# Minibinder changes against a Spo0A domain protein

The target is the sporulation initiation factor Spo0A domain protein from Lachnospiraceae.

Target sequence: MTDNIYTWTPIDIRLNRRLTLLLNRLEISPKLKGYLYLKCALSLCINDTEYLTGITKKLYPFIAGNYNTSAAAVERAIRTSIDILWHSHARMTYQELTNCFSDERPTNAQFIALLTHTILFL

Starting minibinder sequence: SIDRYALMEIAKEIVKNAKSEEEAYERLYKRAKEYAKEHGLDEKEVVRALMTIGVNQIDYKRNQ

In silico complex, binder last:
């Protein structure tokens, strides 16, 4: 078997497309930095679930390094996007997609974990 | 164990300097194989790690 860029590229492009469609369904605005950081977070967690064991200690610092920003800025941008979602029609969409109907706003970690599992197990 | 920060910096440099997305993918794949050989690491694991970062960087550059 020859491993070439086309073998890996279509798989990675499909995941990127799925994540784009997911964020669009959740009405997370691509104008906000949280969109960029959430897409990156989900792709990392889907490809290596170890990031889920260290959201603050592993995931945020890595994303921050990737985009030349701080872990605090990554956390705040994601929180802002989730806050907007939670106060919009997209709350119901999130609840249906994750099959989680809690009345409490999810933490960033819960949001990322539930969406990661949703993608992995569909 | 794979040094994810080393791969991050490799991906950023390749994507920054590539003249097309196709060139970036080519260089990422080739470099991942070289890196795995140089460090005695599993080729498939290094390719997966570097391509994940690389796709995110290419996507970021496309939307600038």
């Amino acid at each position: 078997m020859t491993d070439n860029i086309y073998t890996w590229t279509p798989i990675d492009i499909r995941l990127n497309r799925r994540l784009t469609l997911l964020l669009n369904r959740l009405e997370i605005s691509p104008k906000l930095k949280g969109y960029l950081y959430l897409k990156c977070a989900l792709s990392l967690c889907i490809n290596d679930t170890e990031y889920l064991t260290g959201i603050t200690k592993k995931l945020y610092p890595f994303i921050a390094g990737n985009y030349n920003t701080s872990a605090a800025a990554v956390e705040r941008a994601i929180r802002t996007s989730i806050d907007i979602l939670w106060h919009s029609h997209a709350r119901m969409t999130y609840q249906e997609l994750t099959n989680c109907f809690s009345d409490e706003r999810p933490t960033n970690a819960q949001f990322i974990a539930l969406l990661t599992h949703t993608i992995l197990f569909l | 164990s794979i040094d994810r920060y080393a791969l991050m910096e490799i991906a950023k440099e390749i994507v920054k300097n590539a003249k097309s997305e196709e060139e970036a993918y080519e260089r990422l794949y080739k470099r991942a194989k070289e890196y795995a050989k140089e460090h005695g690491l599993d080729e498939k694991e290094v390719v997966r790690a570097l391509m994940t970062i690389g796709v995110n960087q290419i996507d970021y550059k496309r939307n600038q």

Whether a change helps or hurts binding is here a computed verdict, read from a modelled interface; neither the structures nor the outcomes have been measured.

1. What happens to the starting design when N56→L replaces a polar side chain with a greasy one on helix 3? The modelled interface improves, and L56 is carried forward. The original N56 lies against the target's C40 and hydrogen-bonds to its S43. L56 gives up that hydrogen bond but rests against the target's K39, C40 and S43. The broader nonpolar contact probably outweighs the lost polar one.

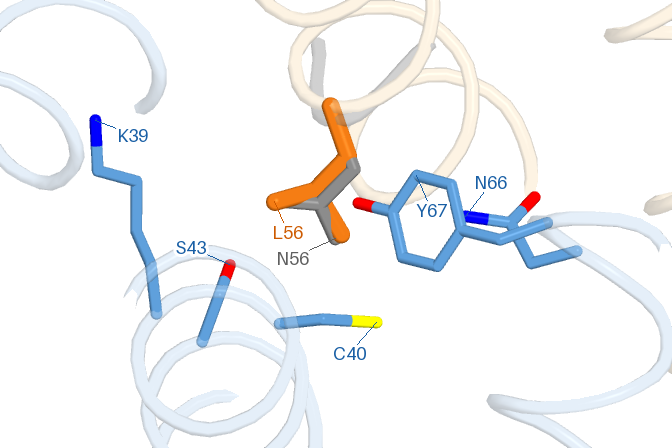
Close-up of N56→L, with the old side chain in gray, the new one in orange and the target's residues, including K39, C40 and S43, in blue. These views use one predicted model apiece and draw its polar contacts as dashes; the text follows the consensus of the predictions, so the two can differ.

2. Leucine and isoleucine have the same atoms, arranged differently. Does L56→I matter to the parent sequence? Predicted binding is greatly reduced, so L56 stays. I56 still meets the target's C40 and S43 and gains L44, but it loses K39. Elsewhere, the binder's K12 loses its hydrogen bond to the target's N68. Since size and greasiness are unchanged, side-chain shape is the likely issue, though these contacts hardly account for so large a drop.

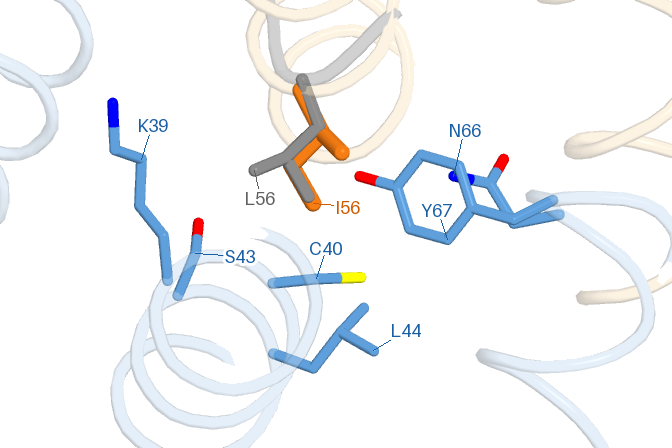
Close-up of L56→I, with the target's K39, C40, S43 and L44 among the residues drawn.

3. How does the parent sequence respond to R48→K + D59→E, two changes on helix 3 that each preserve charge? The pair is predicted to boost binding, and both changes are carried forward. K48 keeps its contact with the target's N47 but loses R48's hydrogen bond to it. E59 keeps the salt bridge to the target's K39 and now also lies along that lysine, while D59's hydrogen bond to the target's N16 disappears. The binder's M51 also leaves the target's W8. Glutamate's extra length may suit K39, but the pair leaves the credit unassigned.

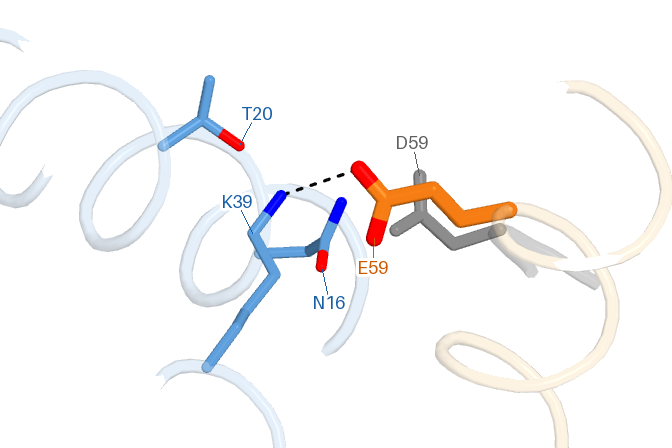
Close-up of D59→E, with the target's N16, T20 and K39.

4. What does K12→A, which trims a long charged side chain on helix 1 to a methyl group, do? The calculation strongly disfavors it, and K12 is retained. K12 hydrogen-bonds to the backbone of the target's G65 and to N68; A12 has no steady contact with the target. The binder's Q57 also loses its hydrogen bond to the backbone of the target's N66, although I53 now touches that residue. Alanine is too short and nonpolar to replace the lysine's hydrogen bonds, which plausibly explains much of the loss.

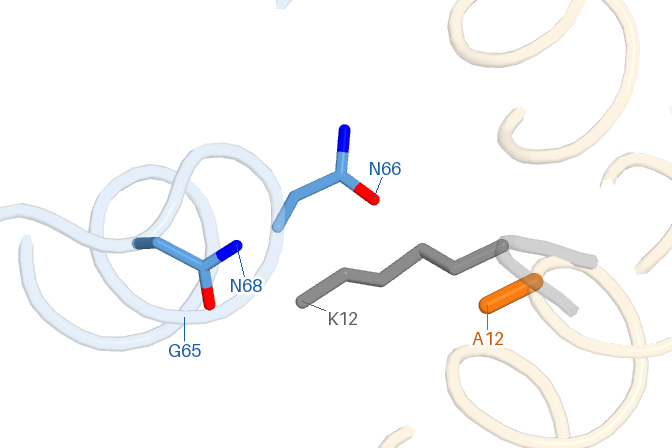
Close-up of K12→A, with the target's G65, N66 and N68.

5. Can a small, neutral side chain serve at position 59 on helix 3, as in E59→S? The modelled interface deteriorates sharply, so the parent sequence keeps E59. The glutamate lies along the target's K39 and forms a salt bridge with it. S59 makes only faint contact with K39 and N16. Losing both reach and negative charge beside a lysine is the likely cause.

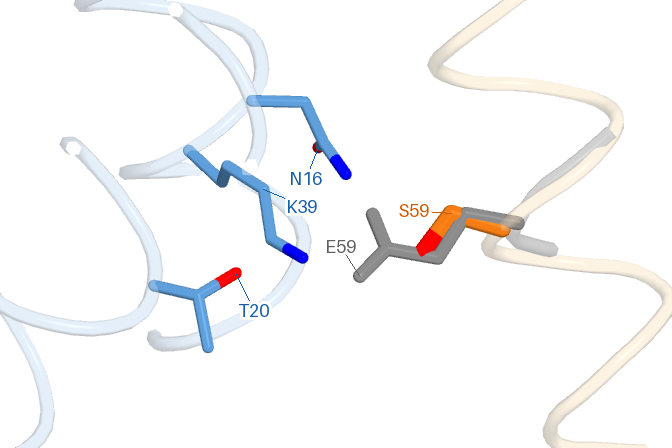
Close-up of E59→S, with the target's N16, T20 and K39.

6. Suppose M8→Q on helix 1 is combined with E26→D on helix 2. Where does that leave the parent sequence? Predicted binding is essentially unchanged, and neither change is carried forward. Q8 stays against the target's F62, G65 and N66, as M8 does, and adds a hydrogen bond to the backbone of F62. Residue 26 has no steady target contact in either form. The new hydrogen bond may be offset by the loss of a greasier side chain, but the paired test cannot show this.

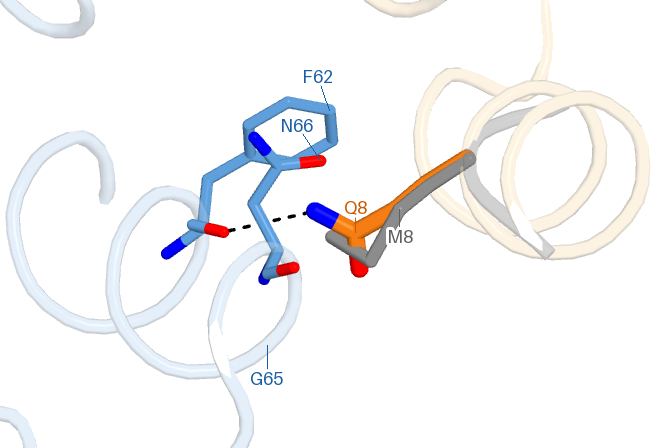
Close-up of M8→Q, with the target's F62, G65 and N66.

7. What follows from R4→Y + A49→G, which puts an aromatic ring on helix 1 and removes a methyl group from helix 3? The calculation favors the pair, and both changes join the parent sequence. R4 forms a salt bridge with the target's D48 and lies against Y51 and F62. Y4 gives up that charge pairing and F62 to settle among the target's L44, N47, D48 and Y51. Next to it, the binder's Y5 gains a hydrogen bond to the backbone of the target's K58 and contact with P61. G49 makes only a slight contact with N47. The aromatic surface of Y4 is a plausible source of the gain, but A49→G was not tested separately.

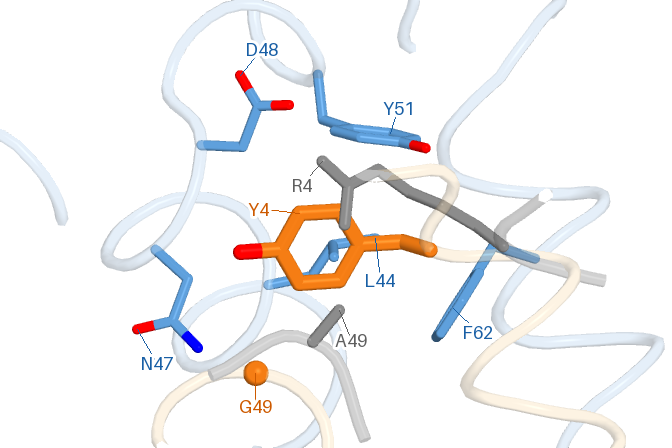
Close-up of R4→Y and A49→G, with the target's L44, N47, D48, Y51 and F62.

8. On helix 1, how does the parent sequence tolerate Y5→D + M8→L? Predicted binding falls far below the parent's, so Y5 and M8 remain. Y5 hydrogen-bonds to the backbones of the target's K58 and F62 and lies against P61 and F62; D5 only grazes F62. L8 keeps all of M8's contacts, with F62, G65 and N66. The binder's T52 also loses its contact with the target's S43. The contacts point to the loss of the large aromatic side chain at position 5, although the two changes were not separated.

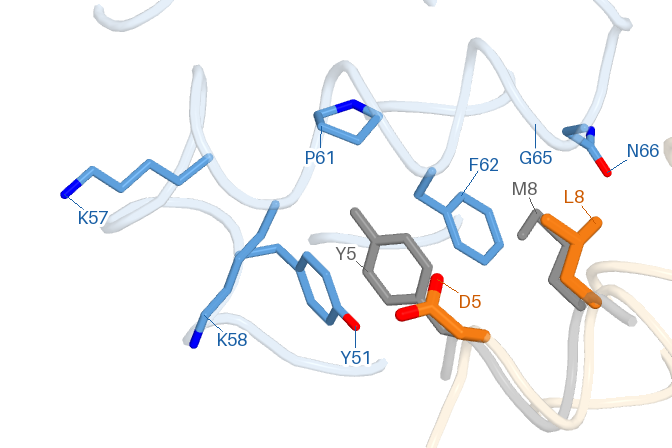
Close-up of Y5→D and M8→L, with the target's K58, P61, F62, G65 and N66 among the residues drawn.

9. Is a larger aromatic side chain useful at position 25 on helix 2, as in Y25→W? Predicted binding is about the same, and Y25 stays in the parent sequence. Both side chains rest against the target's I13, with no other recorded difference. Either aromatic seems able to cover this greasy residue, and the extra size brings no new contact.

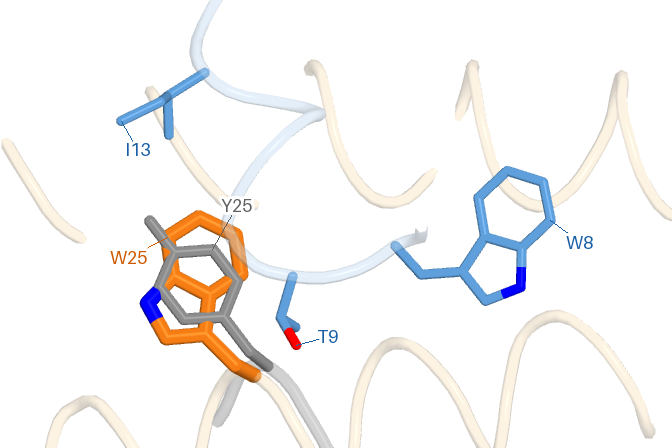
Close-up of Y25→W, with the target's W8, T9 and I13.

10. What if Y25→F removes a hydroxyl from helix 2 while V55→A shrinks a side chain on helix 3? Together they are predicted to diminish binding, and neither is kept. F25 holds on to the target's I13 and adds W8, which the binder's M51 also reaches. A55, however, makes only slight contact with N16, where V55 sits firmly, and the binder's Y60 loses the target's L36. The smaller side chain at 55 may be the weak point, but the pair does not settle it.

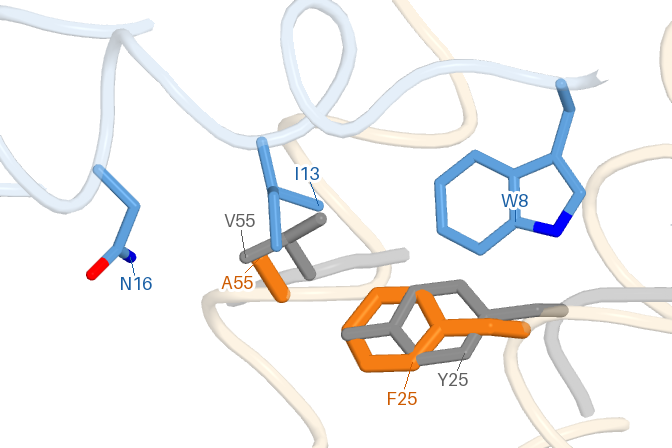
Close-up of Y25→F and V55→A, with the target's W8, I13 and N16.

11. How does the parent sequence fare with E22→Y on helix 2 and G49→H on helix 3, both of which add a ring? The modelled interface deteriorates greatly, so E22 and G49 stay. E22 lies against the target's W8, whereas Y22 moves to I5. H49 touches N47 and D48 only lightly. The binder's Y4 gains a hydrogen bond to D48 but loses L44 and N47, and Y5 loses its hydrogen bond to the backbone of K58. New contacts from M51 to W8 and V55 to D12 do not compensate. Added bulk may disturb the neighboring contacts, but which change is responsible is unknown.

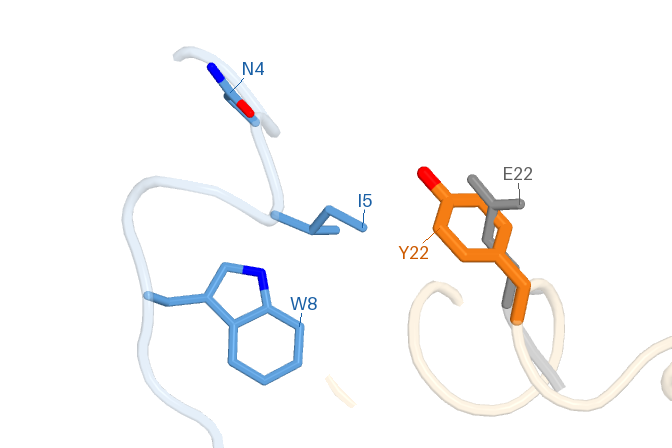
Close-up of E22→Y, with the target's N4, I5 and W8.

12. Glutamine nearly matches glutamate in size but has no charge. What does E59→Q do on helix 3? It is strongly disfavored by the calculation, and E59 remains. The glutamate forms a salt bridge with the target's K39 and a hydrogen bond to N16; Q59 has only a hydrogen bond to K39. The binder's T52 also loses its hydrogen bond to N47. With size almost constant, the missing negative charge is the likeliest reason.

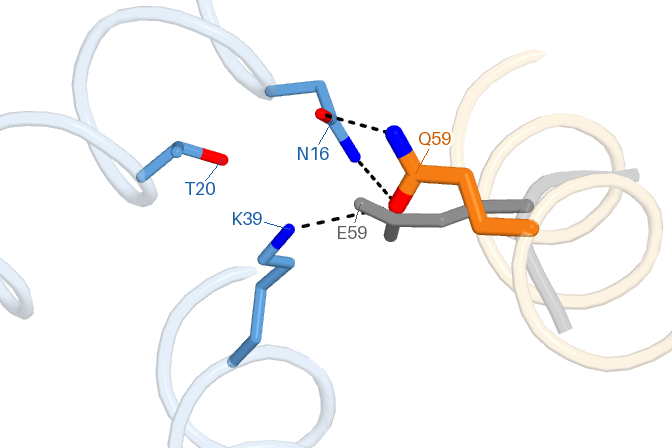
Close-up of E59→Q, with the target's N16, T20 and K39.

13. What becomes of helix 1 with Y4→D + K12→R, one change introducing a negative charge and the other preserving a positive one? Predicted binding drops severely, and the parent sequence keeps Y4 and K12. Y4 lies against the target's L44, N47, D48 and Y51. D4 instead sits near the like-charged D48, hydrogen-bonds to Y51 and touches F62. R12 keeps N66 and the hydrogen bond to N68 but loses the one to the backbone of G65. The binder's Y5 also loses K58 and P61, while Y29 and K33 gain contacts with the target's D3. Repulsion between D4 and D48 is a reasonable suspect, though R12 may contribute.

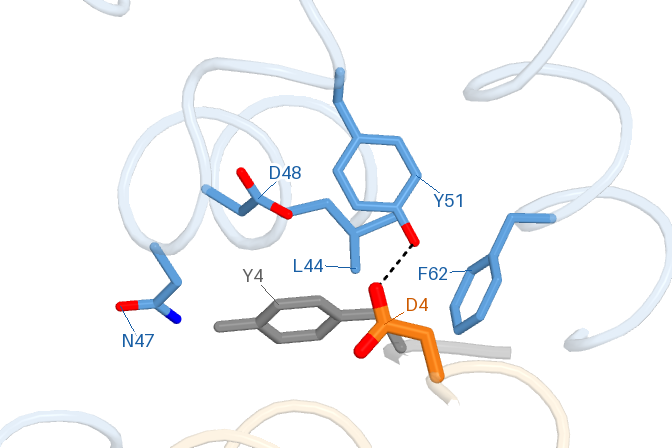
Close-up of Y4→D, with the target's L44, N47, D48, Y51 and F62.

14. The parent sequence now also carries Y4, K48, G49 and E59. Does L56→I on helix 3 behave differently in this setting? Predicted binding is again much reduced, and L56 stays. L56 touches the target's K39 and C40, but I56 reaches only C40. New contacts from the binder's E26 to I5 and M51 to W8 do not rescue the design. As before, the shape of leucine seems to suit this spot better.

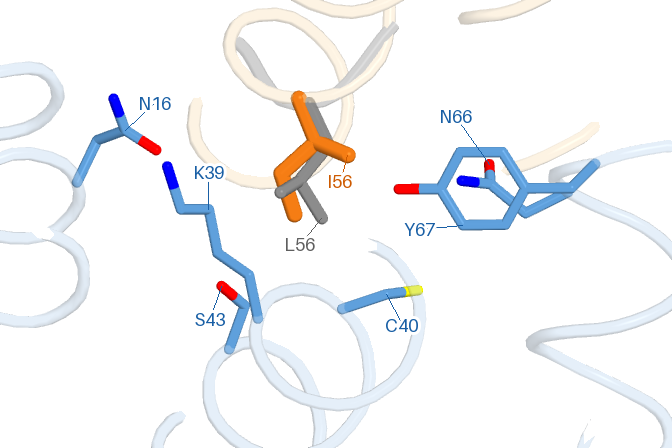
Close-up of L56→I, with the target's K39 and C40 among the residues drawn.

15. Could a bulky aromatic ring fill the same place, as in L56→F? The calculation disfavors it heavily, and L56 is retained. The model does not place this variant reliably against the target, so there are no dependable contacts to compare. Phenylalanine may be too large here, but that remains a guess.

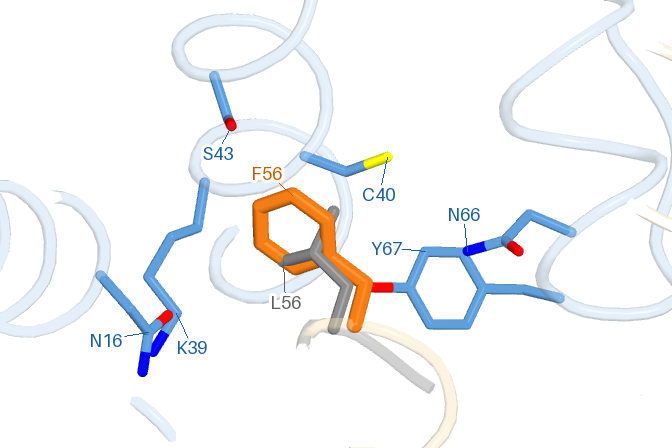
Close-up of L56→F, with the target's N16, K39, C40, S43, N66 and Y67.

16. What is the effect of V47→I + Q57→E on helix 3, which adds a little bulk at one site and a negative charge at the other? The pair is predicted to diminish binding by a wide margin, so V47 and Q57 stay. V47's faint contact with the target's D12 vanishes in I47. Q57 hydrogen-bonds to both the backbone and the side chain of N66, while E57 loses the backbone bond. The binder's Y5 also leaves P61, despite new contacts from E26 to I5 and M51 to W8. The exchange at 57 may matter more, but the pair cannot prove it.

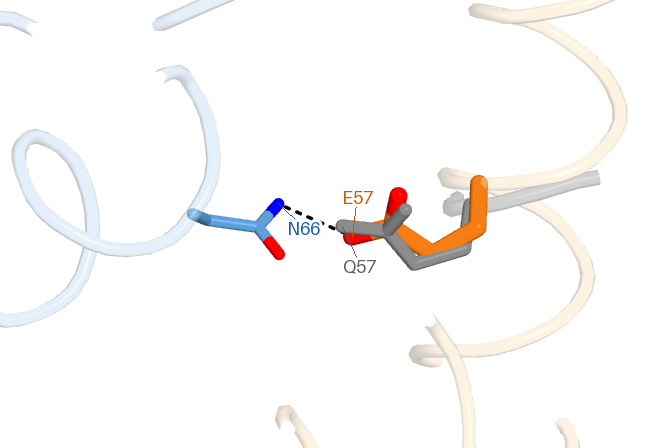
Close-up of Q57→E, with the target's N66.

The overall best is therefore the parent sequence carrying R4→Y, R48→K, A49→G, N56→L and D59→E. Its predicted binding is far better than that of the starting design.

Final minibinder sequence: SIDYYALMEIAKEIVKNAKSEEEAYERLYKRAKEYAKEHGLDEKEVVKGLMTIGVLQIEYKRNQ

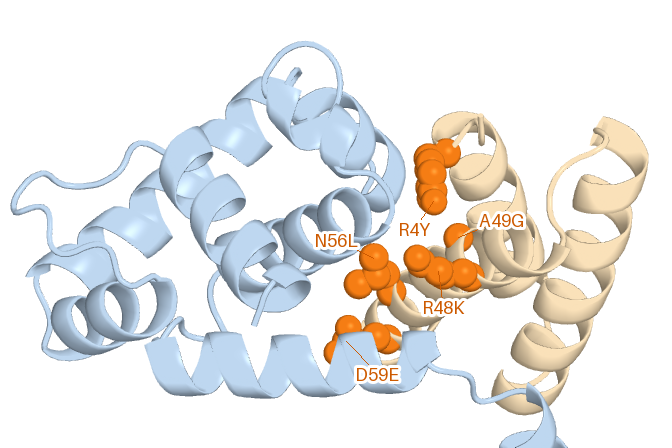
The whole final complex, with the target in pale blue, the binder in pale orange and the side chains that differ from the start shown as orange spheres.

What does this target want from a binder? The predictions favor three connected patches. Near the target's K39 and C40, they favor leucine at binder position 56 over asparagine, isoleucine or phenylalanine, so greasiness alone is not enough. Beside it, position 59 needs a negative charge: serine and glutamine both fare much worse than glutamate, while the advantage of glutamate over aspartate is less certain because that change came with R48→K.

Around the target's F62 to N68, the predictions favor a lysine at 12 that can hydrogen-bond; alanine is a poor substitute. Tyrosine at 5 and glutamine at 57 also look valuable, though their replacements were tested only in pairs. Position 8 appears more tolerant, since glutamine keeps the methionine's contacts.

Near the target's L44, N47, D48 and Y51, tyrosine at position 4 is favored, with some doubt because it arrived with A49→G. An acid there, close to D48, is best avoided. Along the target's W8 and I13, tyrosine and tryptophan at position 25 seem interchangeable. Shrinking V55 or placing rings at 22 and 49 looks risky, although paired changes leave the exact culprit open.